# Side-chain swaps in a nanobody against a DUF2188 domain-containing protein

The target is a bacterial DUF2188 domain-containing protein: MPWNKNDYPDAMKNLNKEVKEKAIEIANSLVEDGYEEGRAIPIAIDEAEKIGNTKNDEIYQLINQNDQWAIKKEGAERASKTFETKEEALKYGDELLAKKQIQLKVYKKDGALERTKKYSEK

The starting nanobody, numbered sequentially like the target, is: EVQLVESGGGLVQAGGSLRLFCAASGFTSGILYDAWLRQAPGKRREWVALIFILGRKLYADSVKDRFTISRDNAKNTVSLQMNSLKPEDTAIYFCARYIFGEPPLWGQGTQVTVSS

Here is the predicted structure of the unmutated complex.
Amino acid sequence: MPWNKNDYPDAMKNLNKEVKEKAIEIANSLVEDGYEEGRAIPIAIDEAEKIGNTKNDEIYQLINQNDQWAIKKEGAERASKTFETKEEALKYGDELLAKKQIQLKVYKKDGALERTKKYSEK
Amino acid sequence: EVQLVESGGGLVQAGGSLRLFCAASGFTSGILYDAWLRQAPGKRREWVALIFILGRKLYADSVKDRFTISRDNAKNTVSLQMNSLKPEDTAIYFCARYIFGEPPLWGQGTQVTVSS
Repeated sequence: MPWNKNDYPDAMKNLNKEVKEKAIEIANSLVEDGYEEGRAIPIAIDEAEKIGNTKNDEIYQLINQNDQWAIKKEGAERASKTFETKEEALKYGDELLAKKQIQLKVYKKDGALERTKKYSEK
Repeated sequence: EVQLVESGGGLVQAGGSLRLFCAASGFTSGILYDAWLRQAPGKRREWVALIFILGRKLYADSVKDRFTISRDNAKNTVSLQMNSLKPEDTAIYFCARYIFGEPPLWGQGTQVTVSS
């Protein structure tokens, strides 16, 4: 591990703590796998900043309606797609997370918010 | 517990193609990037290609323009299309998943042998 929170490349000095920690891990992993250090550092910073700077994307909801599970865009009148099981709906939701920068709010059958999923976080 | 399983390796003539697959058995949060690495007999393991969680791809100079890494999140797979294969590409190929704050996950490896 070439770098850590107390000994990191100068190029990372102005990153906030959360972004810096990810940049350090990415850079360490790249260098340990043999990627050239001078190229690794700027790539690690850029990727860590993208993760940390993810905008508020379109918000989708995974909800139970009429004994079906639905994924709908927040604010829409109609569901984008409906499913018989929560597992099917979650699979489709994960496809959306993989292809778009969205947030997916997952609700329990009783309507309480269970969790919010984001691209590659949580 | 999540496992990575490689497949698609084999014997191929120089100039040929192979497609490797890496299947993950479960959901993983906090992925930074997925990678293909290779190890030839008597050599250190070296990175080949990687794909960041947001889709940026990097390739080793020795495979650039011949190999293509791809990710299919719906199937929870990462693949490596290998074209214009050379004998120097002969190696055991491993997939790895790099996770923030956790040790990487590693597959068992799949053998690729390129004959002259």

All structures and effects described here are predictions from a structural model, plausible but not verified by experiment.

## The CDR loops and the target's helices

Predicted affinity following a swap of E to Q at binder position 102 turns out lower. E102 has no steady target contact, and Q102 only grazes target K50. The binder shifts, and its framework residue L37 loses contact with target D33, so the cost may be indirect. The starting design remains the parent until a mutant improves on it.

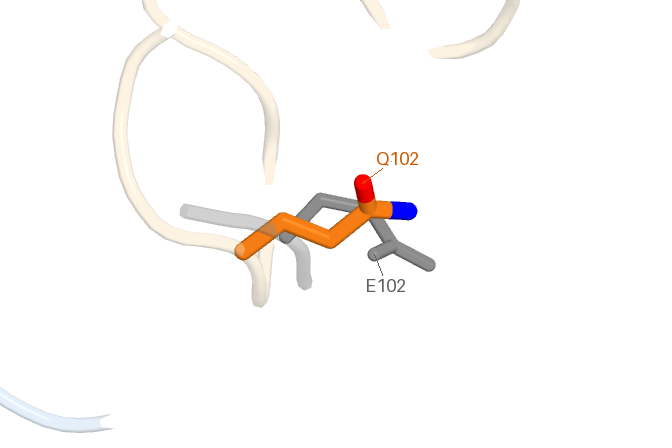
E to Q at position 102, with the old side chain (gray) overlaid on the new (orange) and no target residue (blue in other views) close enough to draw. These views use one predicted model apiece and draw its polar contacts as dashes; the text counts only contacts that most of the models share.

Owing to two swaps, R to P at position 56 and Y to F at position 98, the modelled complex weakens. R56 forms salt bridges with target D46 and E47, whereas proline only rests against E47. F98 still touches target S29 but lacks the hydroxyl that bonds to target D33. Either loss could be responsible.

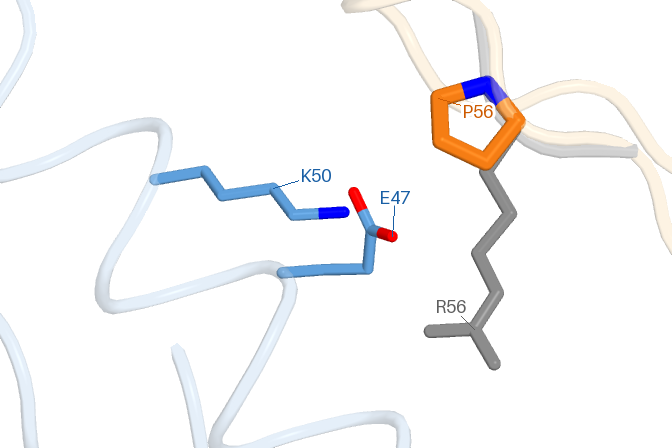
R to P at position 56, overlaid in the new pose, with target E47 and K50.

Once Y to S at position 33 is introduced, the binder is predicted to hold the target far more loosely. This CDR1 tyrosine lies against target S29 and L30, a surface that serine is probably too small to cover. The mutant has no reliable binding pose.

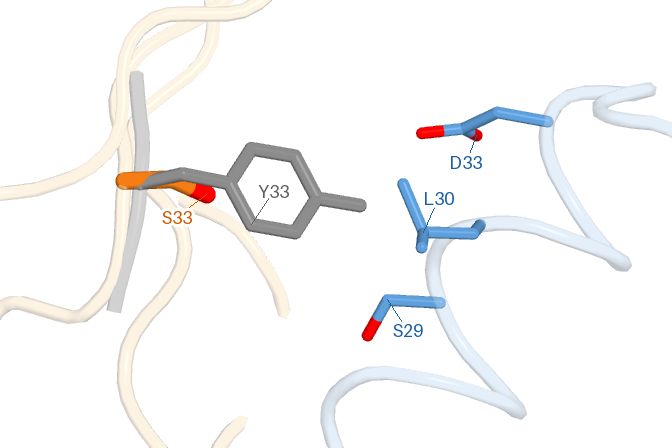
Y to S at position 33, placed on the parent's pose, with target S29, L30 and D33.

Swapping R to V at position 56 makes the nanobody bind about as well as before in the model. Valine gives up both salt bridges and the contact with target I43, but still touches target E47. As the pose shifts, binder F27 meets target Y119 and binder Y33 forms a hydrogen bond with target D33, which may compensate. The parent keeps R56.

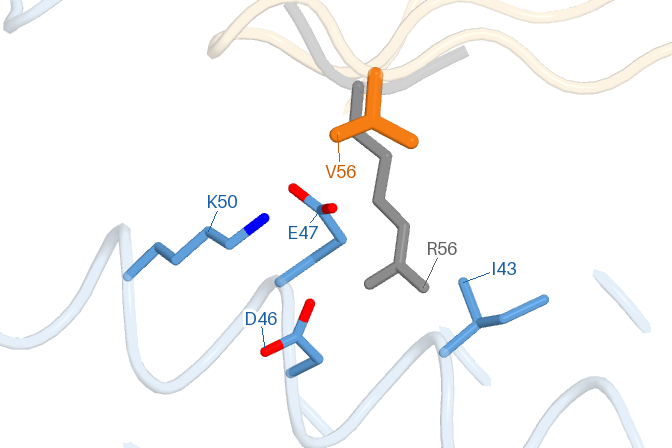
R to V at position 56, with target I43, D46, E47 and K50.

## Small residues in the loops

G to N at position 101 leaves the nanobody a weaker predicted binder. The backbone of this CDR3 glycine forms a hydrogen bond with target E25. A side chain may disturb that geometry, although the mutant's pose is too uncertain to tell.

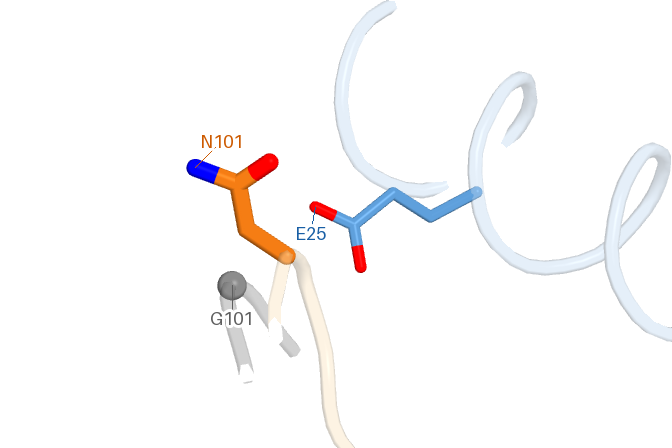
G to N at position 101, placed on the parent's pose, with target E25.

Computed affinity following G to A at position 55 turns out far lower. G55 has no steady target contact and the mutant cannot be placed reliably, so contacts do not explain the loss. Glycine permits backbone angles that alanine disfavors, and CDR2 may need them.

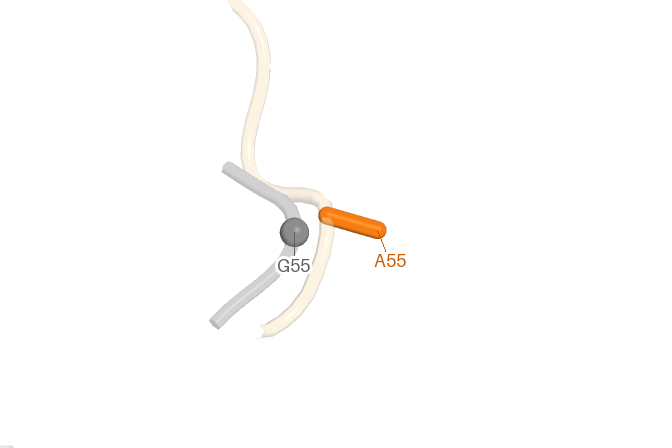
G to A at position 55, placed on the parent's pose, with no target residue near enough to draw.

Owing to G to N at position 30, the complex is expected to weaken. This CDR1 glycine also lacks a steady partner, and no dependable pose emerges for the mutant. Loop shape is again a possible cause.

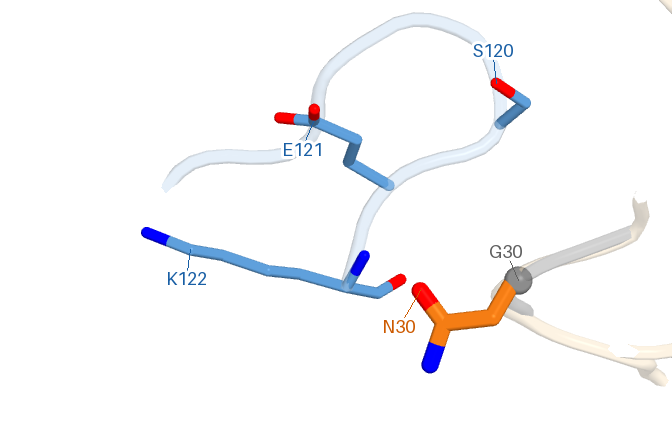
G to N at position 30, placed on the parent's pose, with target S120, E121 and K122.

With G to S at position 30 and Y to F at position 98, the modelled binder holds the target more loosely. Position 30 still makes no lasting contact. The binder adopts a different pose, in which F98 leaves target S29 and D33 and merely brushes target E47. Both mutants carrying F98 lose ground, but neither isolates its effect.

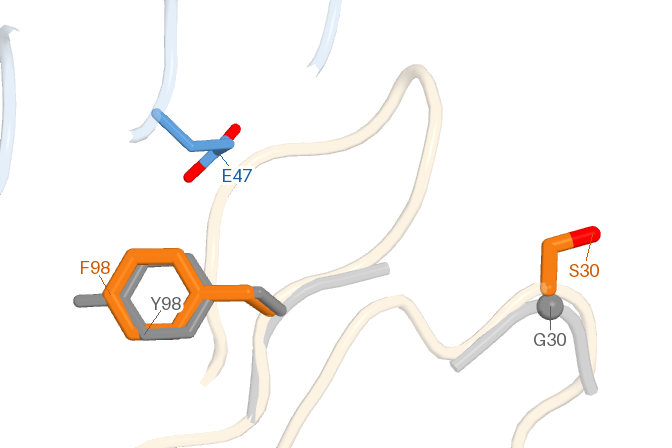
G to S at position 30 and Y to F at position 98, overlaid in the new pose, with target E47.

Swapping S to D at binder position 29 is predicted to make the nanobody bind better. The pose shifts, but neither residue touches the target steadily, so contacts offer no explanation. The added negative charge might alter CDR1's conformation or act over a longer range. This mutant becomes the parent.

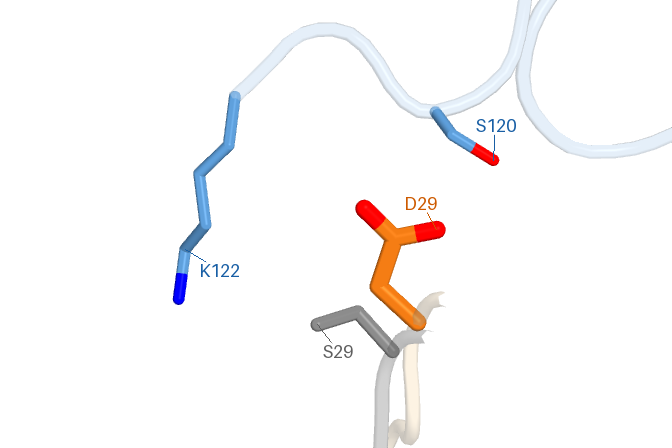
S to D at binder position 29, with target S120 and K122.

## The contact face of CDR2 and CDR3

F to L at position 100 leaves the nanobody a weaker binder in the model. The CDR3 ring lies against target E21, K22 and E25, whose side chains offer hydrocarbon stems beneath their charged tips. In the shifted pose, the smaller leucine keeps none of these contacts steadily.

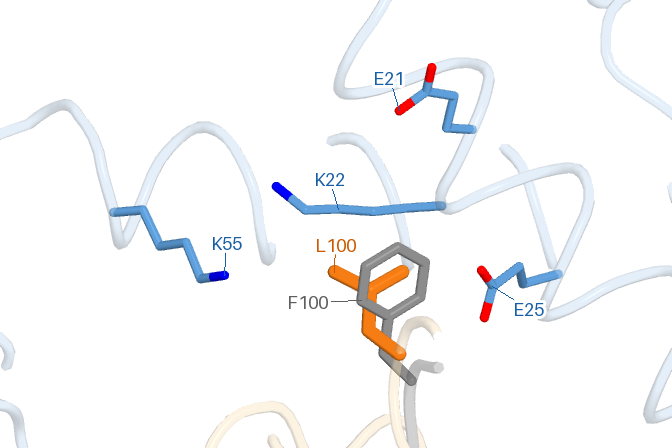
F to L at position 100, with target E21, K22, E25 and K55.

Predicted affinity following F to Y at position 100 turns out far lower. The binder takes a different pose, with Y100 touching target R39 and I43 and hydrogen-bonding to R39. The added hydroxyl may fit the original site poorly, and the new bond does not appear to make up for leaving it.

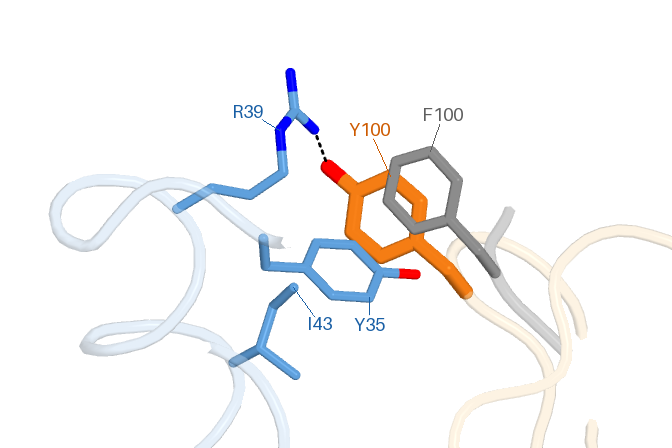
F to Y at position 100, overlaid in the new pose, with target Y35, R39 and I43.

Owing to Y to W at position 98, the computed complex weakens greatly. Tryptophan touches target S29 and D33, but tyrosine's hydrogen bond to D33 is gone. This polar patch seems to need a well-placed donor more than a larger ring.

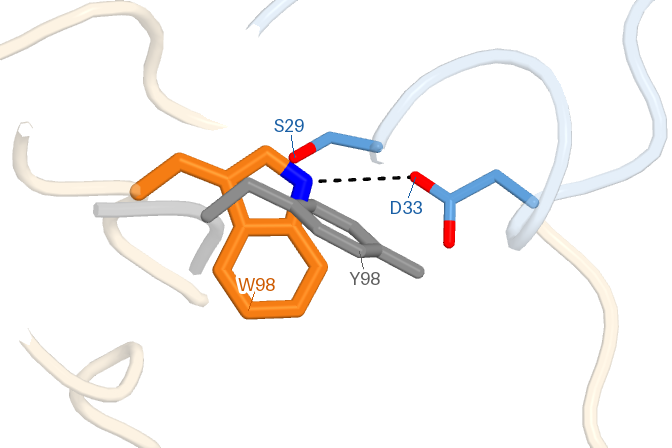
Y to W at position 98, with target S29 and D33.

Once F to Y at position 52 is introduced, the binder is expected to hold the target far more loosely. F52 in CDR2 sits among target I26, L30, I43 and E47, a largely hydrophobic patch where a hydroxyl may be crowded or stripped of water. The model finds no trustworthy pose for the mutant.

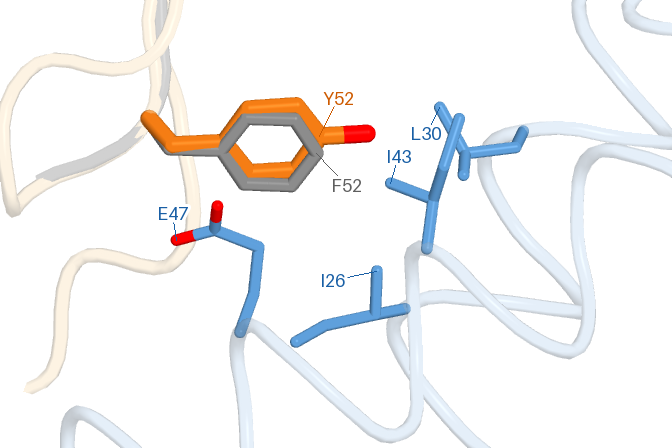
F to Y at position 52, placed on the parent's pose, with target I26, L30, I43 and E47.

Swapping L to A at position 54 makes the nanobody bind better, the model predicts. Leucine touches target K50 and I51, while alanine touches only K50. The pose shifts so that binder R56 no longer lies close to target K50, and relief of this repulsion between positive charges may outweigh the lost packing. A54 joins D29 in the parent.

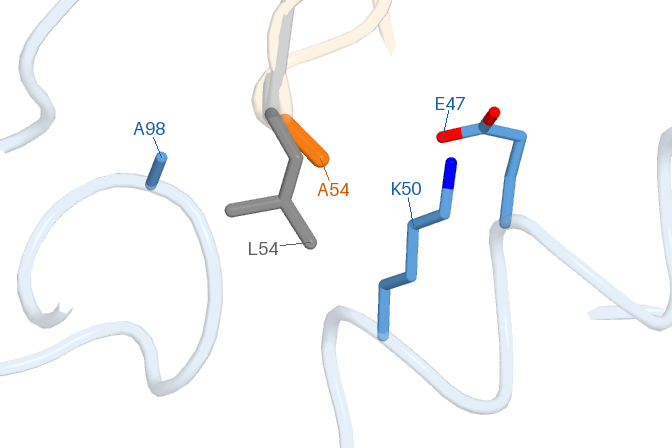
L to A at position 54, overlaid in the new pose, with target E47, K50 and A98.

Together, Y to H at position 98 and F to L at position 100 leave the nanobody a stronger predicted binder. Histidine, whose ring nitrogens can donate and accept hydrogen bonds, keeps the bond to target D33 and adds one to target S29. L100 touches target K22 and E25 but not E21.

In the shifted pose, binder L32 reaches target E25 and binder Y33 bonds to the backbone of target S29 and L30, while binder F52 loses target I26. Because L100 alone hurts an earlier parent, its effect seems to depend on context, perhaps on H98 or A54. Neither swap can take sole credit, and both enter the parent.

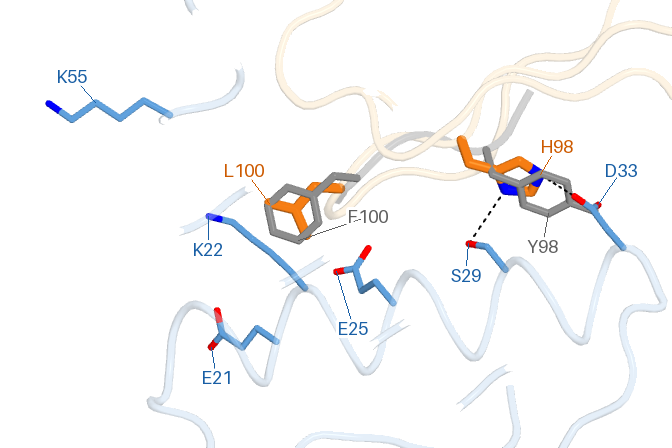
Y to H at position 98 and F to L at position 100, with target residues including K22, E25, S29 and D33.

Modelled affinity following L to Y at position 58 turns out lower. Leucine touches target Y35 and I43, whereas tyrosine keeps only I43. The larger ring appears to displace the binder: its R56 loses packing against target I43 and E47, and its L32 leaves target E25. New contacts from binder L50 to target Y35 and binder F52 to target I26 do not seem to compensate, and L58 stays.

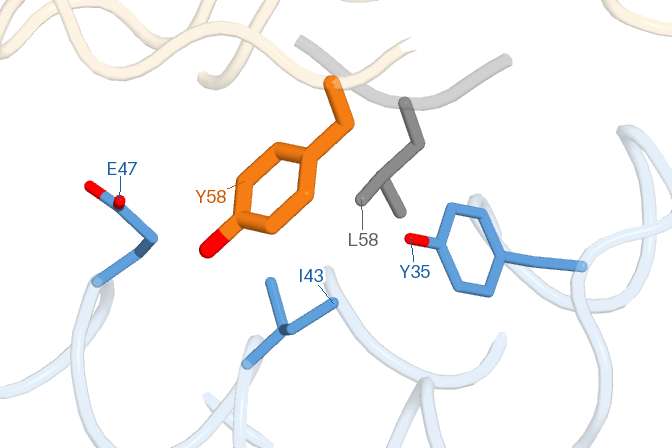
L to Y at position 58, with target Y35, I43 and E47.

Owing to R to W at position 56 and L to Y at position 58, the predicted complex weakens greatly. W56 lies against target E47 and K50 but cannot form salt bridges. Y58 gains a hydrogen bond to target E47 and again loses target Y35, while binder H98 loses its bond to target S29. The drop exceeds that for Y58 alone, suggesting that tryptophan adds harm in this pairing. Neither swap is kept.

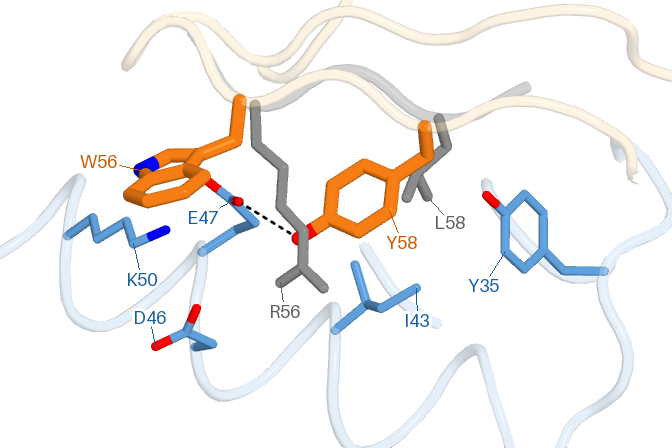
R to W at position 56 and L to Y at position 58, with target Y35, I43, D46, E47 and K50.

## The whole interface

The best design carries D29, A54, H98 and L100, and is predicted to bind far better than the start, with a confidently modelled interface: EVQLVESGGGLVQAGGSLRLFCAASGFTDGILYDAWLRQAPGKRREWVALIFIAGRKLYADSVKDRFTISRDNAKNTVSLQMNSLKPEDTAIYFCARHILGEPPLWGQGTQVTVSS

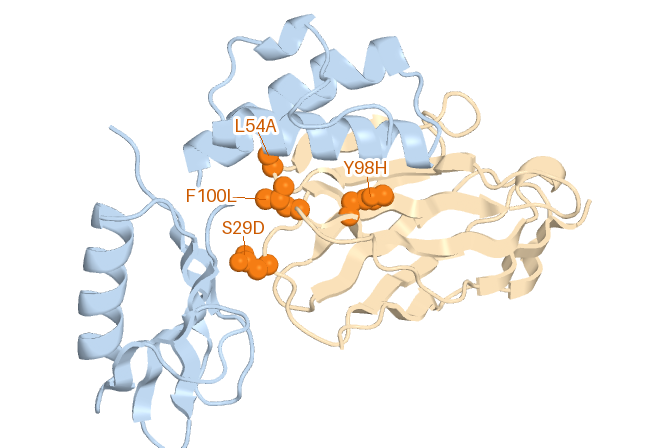
The final complex, with the target pale blue, the binder pale orange and the side chains that differ from the start as orange spheres.

The predictions favor a binder that covers target I26, L30, Y35 and I43 with hydrophobic side chains, here L32, Y33, W47, L50, F52 and L58. Beside this patch, target S29 and D33 suit hydrogen-bonding rings, supplied by binder Y33 and H98. Binder position 100 calls for a nonpolar side chain against target K22 and E25, with leucine succeeding only in the design that also has H98 and A54.

The model also prefers a small residue at binder position 54 and, for unclear reasons, aspartate at 29. Binder R56 pairs with target D46 and E47, although valine does about as well.

The predictions argue against replacing the binder's glycines at 30, 55 and 101, shrinking Y33 to serine, or changing E102 to glutamine. They also disfavor tyrosine at 52, 58 or 100, tryptophan at 98, and tryptophan at 56 alongside Y58.